# Antibody Fv substitutions against a Thorarchaeota gelsolin-like protein

The target is a gelsolin-like domain-containing protein from a Thorarchaeota archaeon.

Target sequence: MARGFELLEDGTHPAVEVKKESLQSTKVFCVVDNSTHSVYLWKGSQSGMRKQLAGALAATEIRLECGERFKVQAIDQGEEPPGFLSLFEVETV

Starting Fv: VH: EVQLVESGGGLVQPGGSLRLSCAASEFTFSKHFMSWVRQAPGKGLEWVSVILGPEVTNYADSVKGRFTISRDNSKNTLYLQMNSLRAEDTGVYYCARDPLRGEGYWGQGTLVTVSS VL: DIQMTQSPSSLSASVGDRVTITCQASQDVGNYLNWYQQKPGKAPKLLIFDATKLQTGVPSRFSASGSGTDFTFTISSLQPEDIATYYCHQDGSRTATFGQGTRLEIK

Predicted starting complex, target first:
């Protein structure tokens, strides 16, 4: 599990606990990794431009709240880097 | 008033490259997503690309892998790097601000001609 | 990519007529549909955003309705300056798409 936010089309981003199964193709999430100073913007492969835009704007706000050392990194579904996947204590099956 | 001024168009041979620029003023550039839209002579509008943030981009299938959209928020400038140009890339290229909240705005365009 | 189909492709009408243009998306785009006007030799201009909302400074004779896949654009009383090509545009999917355009002529 990781601390994060689900991006909704209305521009709100409620705080959620993000699990690997939460990463559904129609959704967009921000996940904060304090250890690497990263705000990951995860984009489901079927998420729309409006939800992705809401995600990009929210990720910028979240970055500023976390501190200027943090960097936003966009992730497309299916191209997740290992550092992102490790946040979920990866368990296949 | 909002201004978007495209430049960098011209005549280029197939397989060549061009870099388009769009200078933005009179609004907070960094708060908007920006697009390139093209129009072949006598044809309709074709969306080319959008940039939502430095690494948050999407492309039309017809240009993916050949075109790269980028922005420099410190210079209020949008860019389109066009490589491996083809005759079908000929057209007027518009710089467009997002239509959100009724804030849609377009430049006057820059002509790109790809011809041998 | 989502296909956007406008009807009709061209239209001729008299000053004062009510003009209706429709736009159909191949997939549900919610309310994320915009309408643009392009006069000859000019850049497109946004008239309607988010399916129904009139941009500031756009005359009230312009209106639009619809959601999901079926959208309608209306000019309640056609004026001479409304000669243009009109485009619907969706930005509700991963990519954006324009309709093919509707050329509006007077008479």
């Amino acid at each position: 599990m990781a601390r994060g936010f689900e991006l909704l089309e209305d521009g709100t981003h409620p705080a959620v606990e993000v699990k690997k199964e939460s990463l559904q193709s129609t959704k967009v999430f921000c996940v904060v990794d304090n250890s690497t100073h990263s705000v990951y913007l995860w984009k489901g492969s079927q998420s729309g431009m409006r939800k992705q835009l809401a995600g990009a704007l929210a990720a910028t706000e979240i970055r500023l709240e976390c501190g200027e050392r943090f960097k936003v990194q966009a992730i497309d579904q299916g191209e997740e880097p290992p550092g992102f996947l490790s946040l979920f204590e990866v368990e296949t099956v | 008033e909002v201004q978007l001024v495209e430049s960098g168009g011209g005549l280029v041979q197939p397989g060549g490259s061009l870099r388009l620029s769009c200078a933005a003023s009179e609004f907070t550039f960094s708060k908007h997503f920006m697009s390139w839209v093209r129009q072949a002579p006598g044809k309709g509008l074709e969306w080319v690309s959008v940039i939502l943030g430095p690494e948050v981009t999407n492309y039309a299938d017809s240009v993916k892998g050949r075109f790269t959209i980028s922005r420099d928020n410190s210079k209020n400038t949008l860019y389109l790097q066009m490589n491996s140009l083809r005759a079908e890339d000929t057209g007027v290229y518009y710089c467009a601000r997002d239509p959100l909240r009724g804030e849609g705005y377009w430049g006057q365009g820059t002509l790109v001609t790809v011809s041998s | 990519d989502i296909q956007m189909t406008q009807s009709p492709s061209s239209l001729s009408a008299s000053v004062g007529d009510r003009v209706t243009i429709t736009c159909q998306a191949s997939q549900d785009v919610g309310n994320y549909l915009n309408w643009y006007q392009q006069k000859p030799g000019k850049a497109p201009k946004l008239l309607i955003f988010d399916a129904t909302k009139l941009q500031t400074g756009v005359p009230s004779r312009f209106s639009a309705s619809g959601s999901g896949t079926d959208f309608t654009f209306t000019i309640s009383s056609l004026q001479p300056e409304d000669i243009a090509t009109y485009y619907c545009h969706q930005d509700g999917s991963r990519t954006a798409t324009f309709g093919q355009g509707t050329r509006l002529e007077i008479k």

All structures and binding outcomes here are computed predictions, not measurements.

## CDR-H2 and the light-chain loops

With HC L52I/E55D, the binder is expected to bind about as tightly as the template, meaning the best design so far. (HC and LC mark heavy- and light-chain residues, numbered sequentially; unprefixed residues are the target's.) HC Ile52 packs against Gln52 and Leu53 as leucine does, and either acid at HC 55 only grazes Ala74. LC Tyr32 loses its hydrogen bond to Glu9, and the template stays.

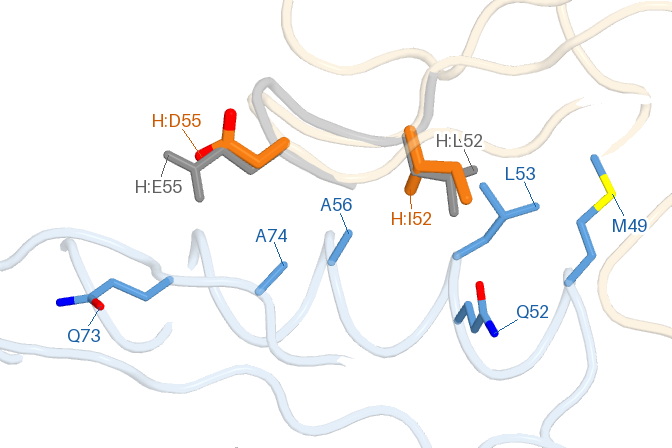
HC L52I/E55D near Gln52, Leu53 and Ala74, with old side chains gray, new ones orange and target residues blue. These views use one predicted model apiece and draw its polar contacts as dashes; only those that persist from model to model count as bonds in the text.

Our model estimates that HC L52F/LC S93M leaves binding essentially unchanged. HC Phe52 trades Gln52 for Met49 and Ala56 while keeping Leu53. LC Met93 preserves the hydrogen bond to Met49, which joins the backbones and needs no serine hydroxyl. Neither substitution is kept.

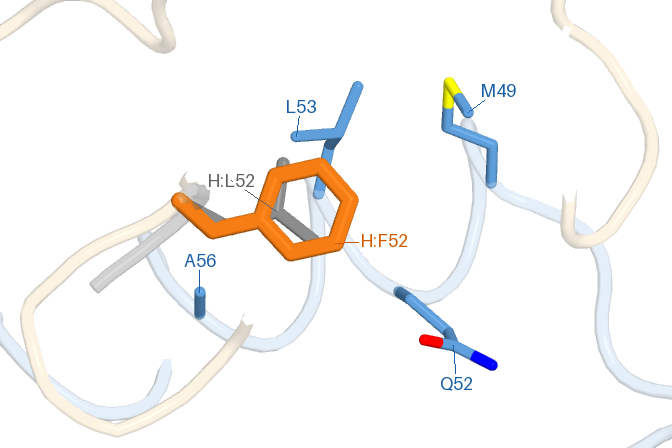
HC L52F with Met49, Gln52, Leu53 and Ala56.

LC D50N is predicted to be unfavorable for binding and is dropped. In the template, LC Asp50 of CDR-L2 forms a salt bridge with Arg50; the mutant yields no reliable bound structure. Removing the charge plausibly matters in this setting.

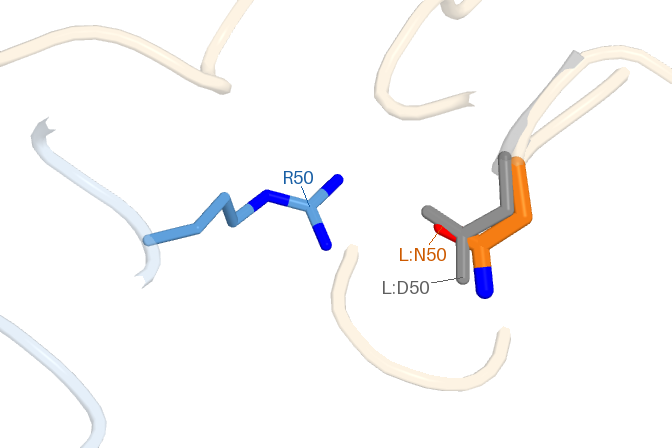
LC D50N beside Arg50, overlaid on the template pose.

With LC R94N, the binder is expected to bind more tightly. The CDR-L3 arginine only brushes the target, whereas asparagine hydrogen-bonds to the backbone of Ser45 and Gly48 and to Gln52. A short amide, able to donate and accept hydrogen bonds, appears well matched to this loop and the adjoining helix. This mutant becomes the template.

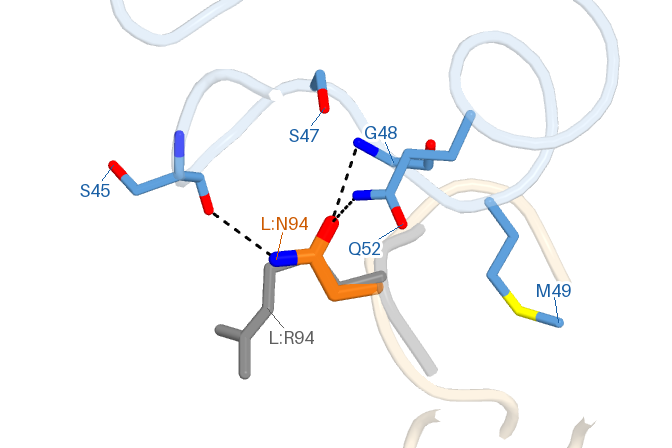
LC R94N with Ser45, Gly48 and Gln52.

## Around target Met49 and Arg50

Our model estimates that HC N58F/LC A51V/T95G diminishes binding. HC Asn58, now only marginally touching Gln52, becomes a ring resting against Met49, Gln52 and Leu53, but the pose shifts and LC Asn94 loses its bond to Gln52. The added packing may not repay that disturbance. The LC substitutions make little or no contact, and the template stays.

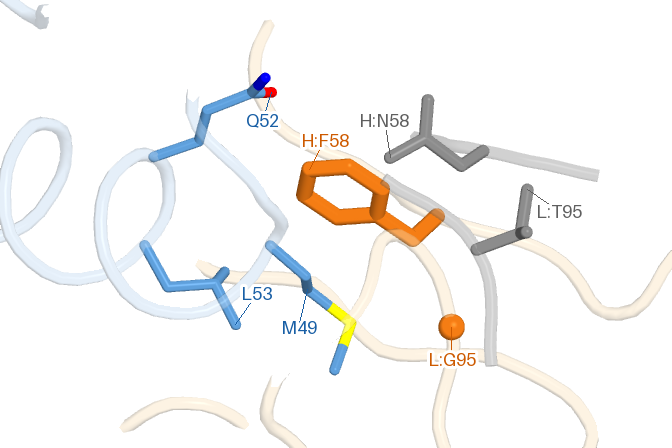
HC N58F/LC T95G near Met49, Gln52 and Leu53.

HC H32Y/N58Y/LC N94R is predicted to be strongly unfavorable and is discarded. No dependable pose emerges. HC His32 has no steady contact to lose, but the mutant removes the hydrogen-bonding LC Asn94 and again puts a ring at HC 58; either could contribute.

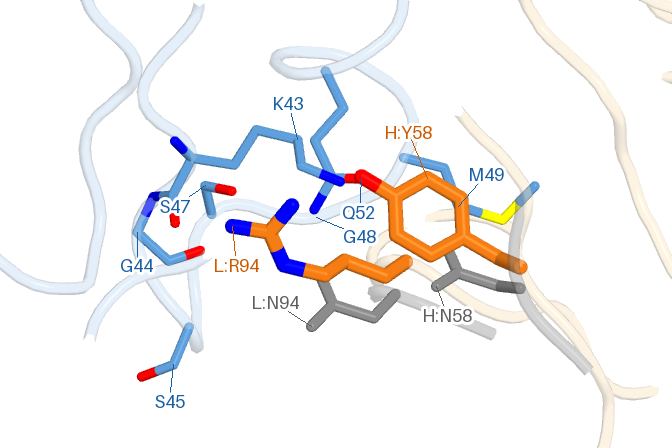
LC N94R/HC N58Y near Ser45, Gly48, Met49 and Gln52, overlaid on the template pose.

With HC K31F/F33V/L100D, the binder is expected to bind less tightly. HC Phe31 only skims the helix, and HC Val33 contacts Met49 as well as Leu53. In CDR-H3, HC Asp100 gives up leucine's packing on Leu53 and pairs with Arg50. The pose moves, breaking the salt bridge from LC Asp91 to Arg50 and the backbone bond from LC Ser93 to Met49. New charge pairing thus seems to displace existing anchors, and the mutant is set aside.

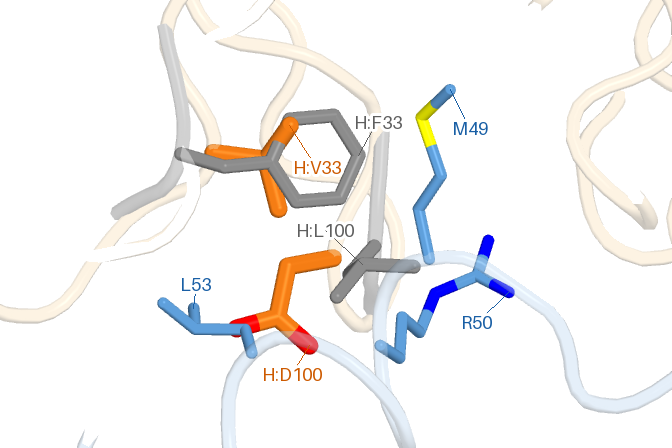
HC L100D/F33V with Met49, Arg50 and Leu53, the template overlaid on the mutant pose.

Our model estimates that HC V50I/LC Y32L greatly diminishes binding, so the template stays. The complex cannot be placed with confidence. Leucine cannot reproduce the hydrogen bond from LC Tyr32 to Glu9 or its flat face against Arg50, and isoleucine may crowd Met49 where HC Val50 fits. The two effects cannot be separated.

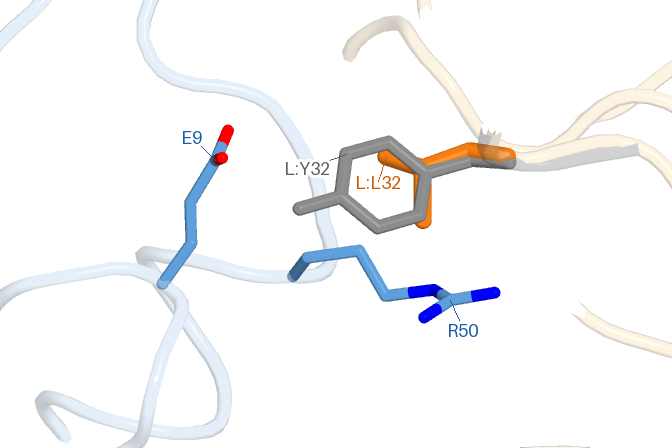
LC Y32L beside Glu9 and Arg50, overlaid on the template pose.

## CDR-H2 and CDR-L3

HC E55Y/N58L is predicted to be favorable and becomes the template. HC Glu55 has no steady partner, whereas tyrosine lies against helix residue Ala56 and strand residue Val72. HC Leu58 replaces a marginal polar contact with packing on Met49. Both bring nonpolar surface to nonpolar partners, which probably explains their joint benefit.

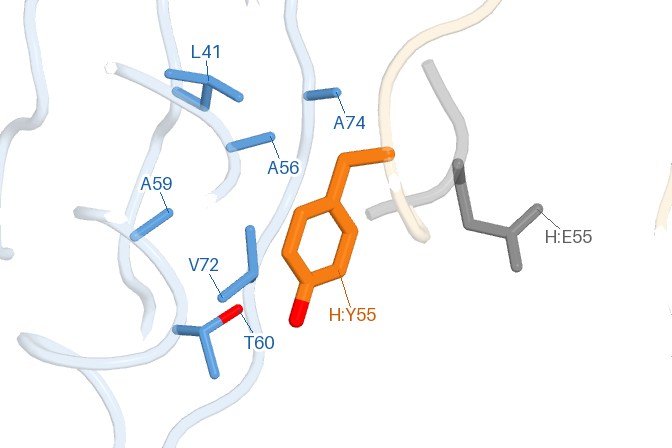
HC E55Y with Leu41, Ala56, Thr60 and Val72.

With HC L58Y/LC D91Y, the binder is expected to bind far less tightly. No credible pose is found, and the mutant is dropped. It removes the salt bridge between LC Asp91 and Arg50 and replaces the leucine on Met49 with a bulkier ring, both plausible costs.

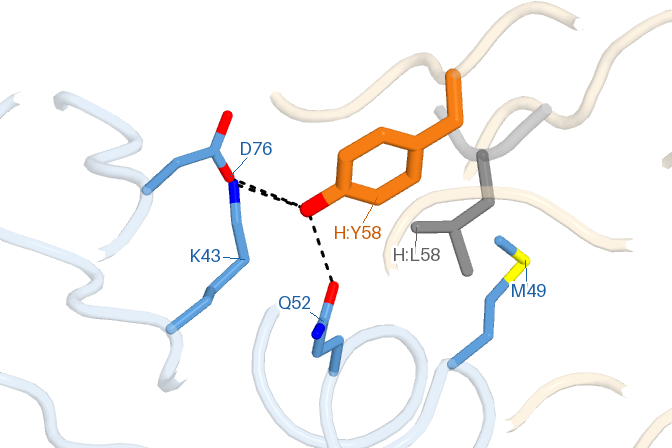
HC L58Y near Lys43, Met49 and Gln52.

Our model estimates that HC L58F/LC D50E/S93R sharply diminishes binding, and the template is retained. The pose is again uncertain. The substitutions enlarge the residue on Met49, lengthen an acid paired with Arg50 and put a long cation at a backbone contact. No one of them can be singled out, although every mutant with a ring at HC 58 has fared poorly.

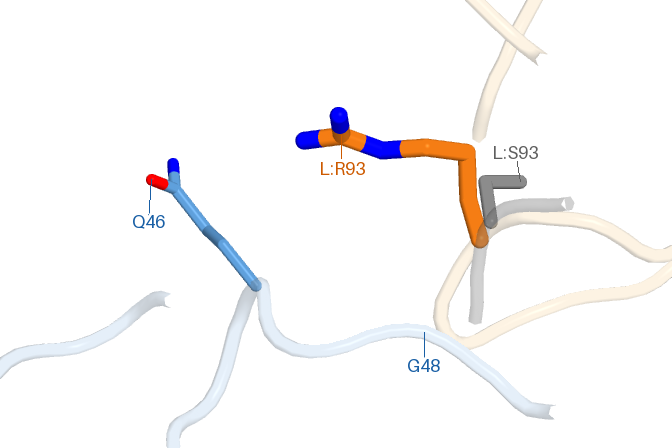
LC S93R near Gln46 and Gly48.

LC A96S is predicted to have no appreciable effect and is not adopted here. Alanine and serine both sit at the fringe of Met49, where the added hydroxyl finds no evident target partner.

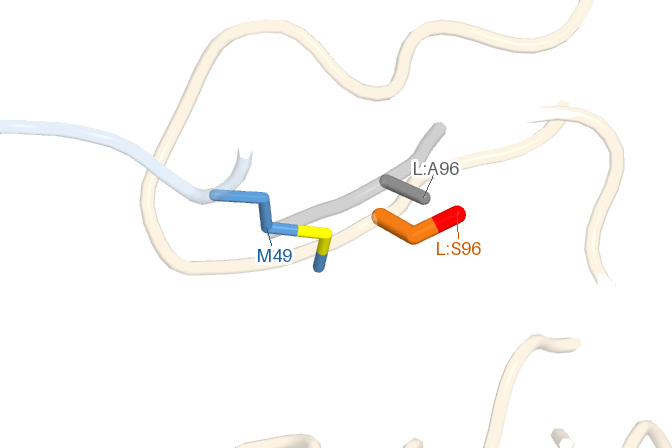
LC A96S beside Met49.

With LC S93W/N94W, the binder is expected to bind much less tightly, leaving the template in place. The model cannot settle on a pose. Adjacent indoles may be too large for the close approach of CDR-L3 to the stretch from Ser45 to Met49, and the amide of LC Asn94 is lost.

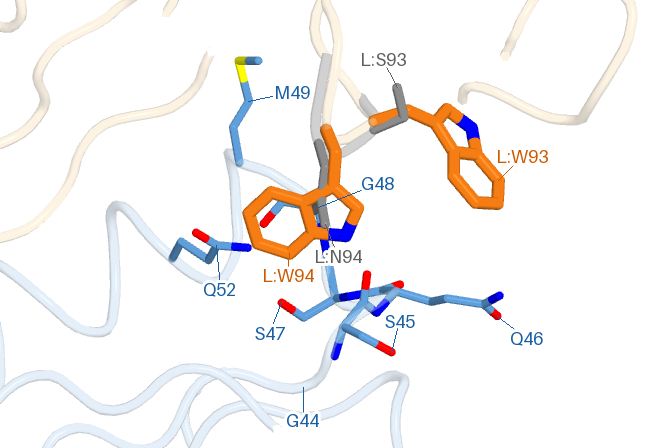
LC N94W/S93W along Ser45 to Met49 and Gln52, overlaid on the template pose.

## CDR-H3 and neighboring loops

Our model estimates that HC F33A/L100V boosts binding, and both substitutions are carried forward. HC Ala33 largely gives up phenylalanine's contacts with Leu53 and Leu57. HC Val100 keeps Arg50, exchanges Leu53 for Met49 and adds a backbone hydrogen bond to Arg50. HC Arg101 now reaches Leu53, HC Val56 reaches Lys43 and HC Tyr55 reaches Ala59. Smaller side chains may let the surrounding loops settle closer.

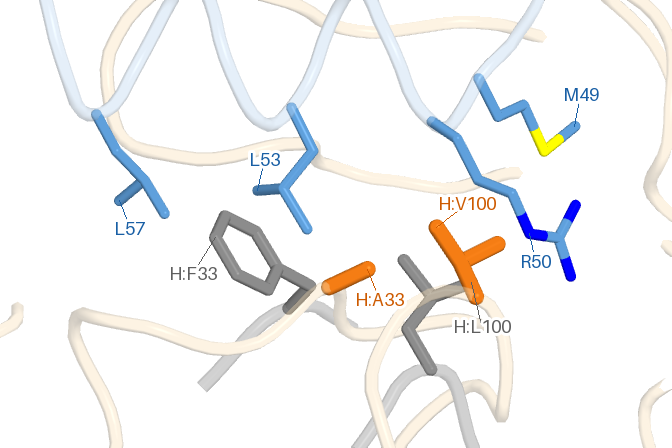
HC L100V/F33A with Met49, Arg50, Leu53 and Leu57.

HC A33F/Y55E/LC N94R, which restores three starting residues, is predicted to be strongly unfavorable and is not kept. HC Phe33 regains Leu53 and Leu57, but HC Glu55 packs only against Ala74, abandoning the tyrosine's patch of Ala56, Ala59, Thr60 and Val72. LC Arg94 lacks the asparagine's hydrogen bonds. These losses likely outweigh the recovered packing.

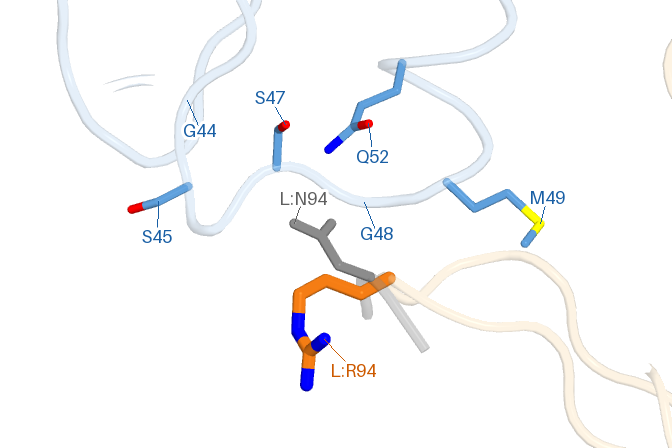
LC N94R with Ser45, Gly48 and Gln52.

With HC K31M/V100E/R101W, the binder is expected to bind far less tightly, and the template stays. HC Met31 gains packing on Leu57, but HC Glu100 loses valine's contacts with Met49 and Arg50, and HC Trp101 fails to hold Leu53. LC Asp91 also loses a backbone hydrogen bond to Arg50. CDR-H3 appears to disengage from the helix.

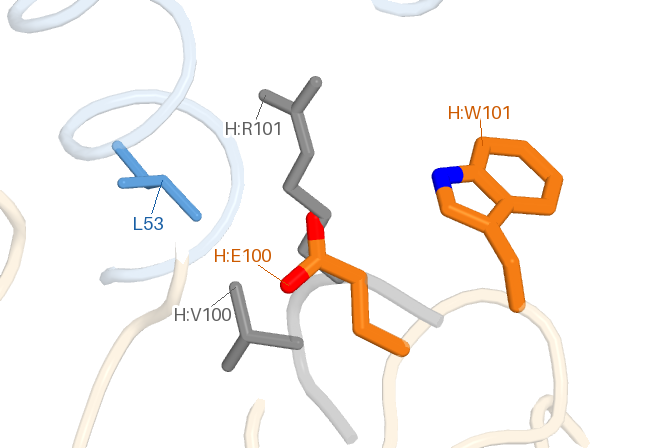
HC V100E/R101W near Leu53, the template overlaid on the mutant pose.

Our model estimates that HC V100E/LC Y32H/G92E diminishes binding, so it too is discarded. LC His32 hydrogen-bonds to Glu9 and Arg50, though without tyrosine's packing on Glu9. HC Glu100 again makes only glancing contacts, and LC Glu92, replacing a glycine, brings negative charge close to Glu9. Lost packing and repulsion are the likely costs.

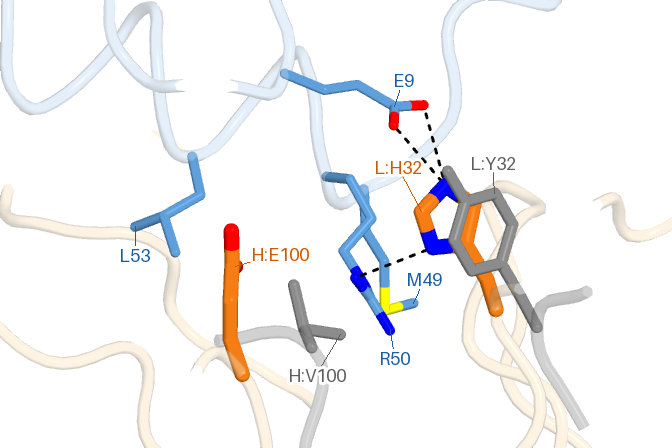
LC Y32H/HC V100E with Glu9, Met49, Arg50 and Leu53.

HC P54S/LC D50N/A96S is predicted to be favorable and becomes the template. HC Ser54, like the proline, scarcely meets the target, but neighboring HC Tyr55 gains a backbone hydrogen bond to Lys43, perhaps through greater loop freedom. LC Ser96 now packs against Met49. LC Asn50 gives up the salt bridge to Arg50, which in this model pairs with HC Asp98 and LC Asp91. That may explain why a substitution unfavorable alone in the starting design is tolerated here, though no single change can take the credit.

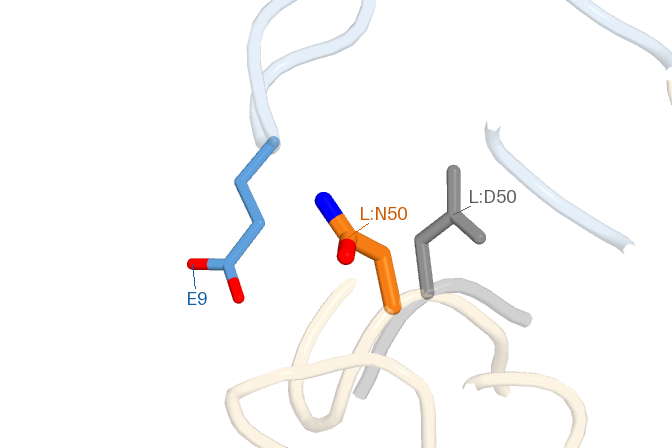
LC D50N near Glu9, the template overlaid on the mutant pose.

## The resulting interface

The best design carries HC F33A/P54S/E55Y/N58L/L100V and LC D50N/R94N/A96S. It has a confidently modeled interface and is predicted to bind far more tightly than the starting Fv.

Final Fv: VH: EVQLVESGGGLVQPGGSLRLSCAASEFTFSKHAMSWVRQAPGKGLEWVSVILGSYVTLYADSVKGRFTISRDNSKNTLYLQMNSLRAEDTGVYYCARDPVRGEGYWGQGTLVTVSS VL: DIQMTQSPSSLSASVGDRVTITCQASQDVGNYLNWYQQKPGKAPKLLIFNATKLQTGVPSRFSASGSGTDFTFTISSLQPEDIATYYCHQDGSNTSTFGQGTRLEIK

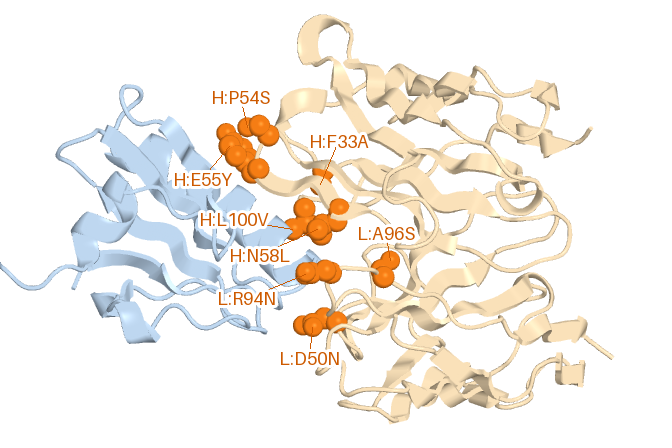
The final complex, with the target pale blue, the binder pale orange and side chains that differ from the start as orange spheres.

The predictions favor nonpolar cover along the target helix. HC Trp47, Val50 and Leu58 surround Met49 together with LC Ser96, while HC Leu52, Val56 and Val100 meet Leu53. Next to them, a tyrosine at HC 55 spans Ala56, Thr60, Val72 and Ala74. Compact residues at HC 33 and 100 are favored as a pair.

The polar contacts call for precise placement. Arg50 is best served by the acids HC Asp98 and LC Asp91, with the ring of LC Tyr32 alongside, while the need for an acid at LC 50 depends on context. CDR-L3 should keep its backbone bond to Met49 and a short amide at LC 94 for Ser45, Gly48 and Gln52, the only gain isolated to one substitution.

The predictions disfavor rings at HC 58, acids at HC 100, arginine or tryptophan at LC 94, loss of LC Asp91 and added negative charge near Glu9. Most of these cautions come from combined mutants, so they describe trends rather than isolated effects.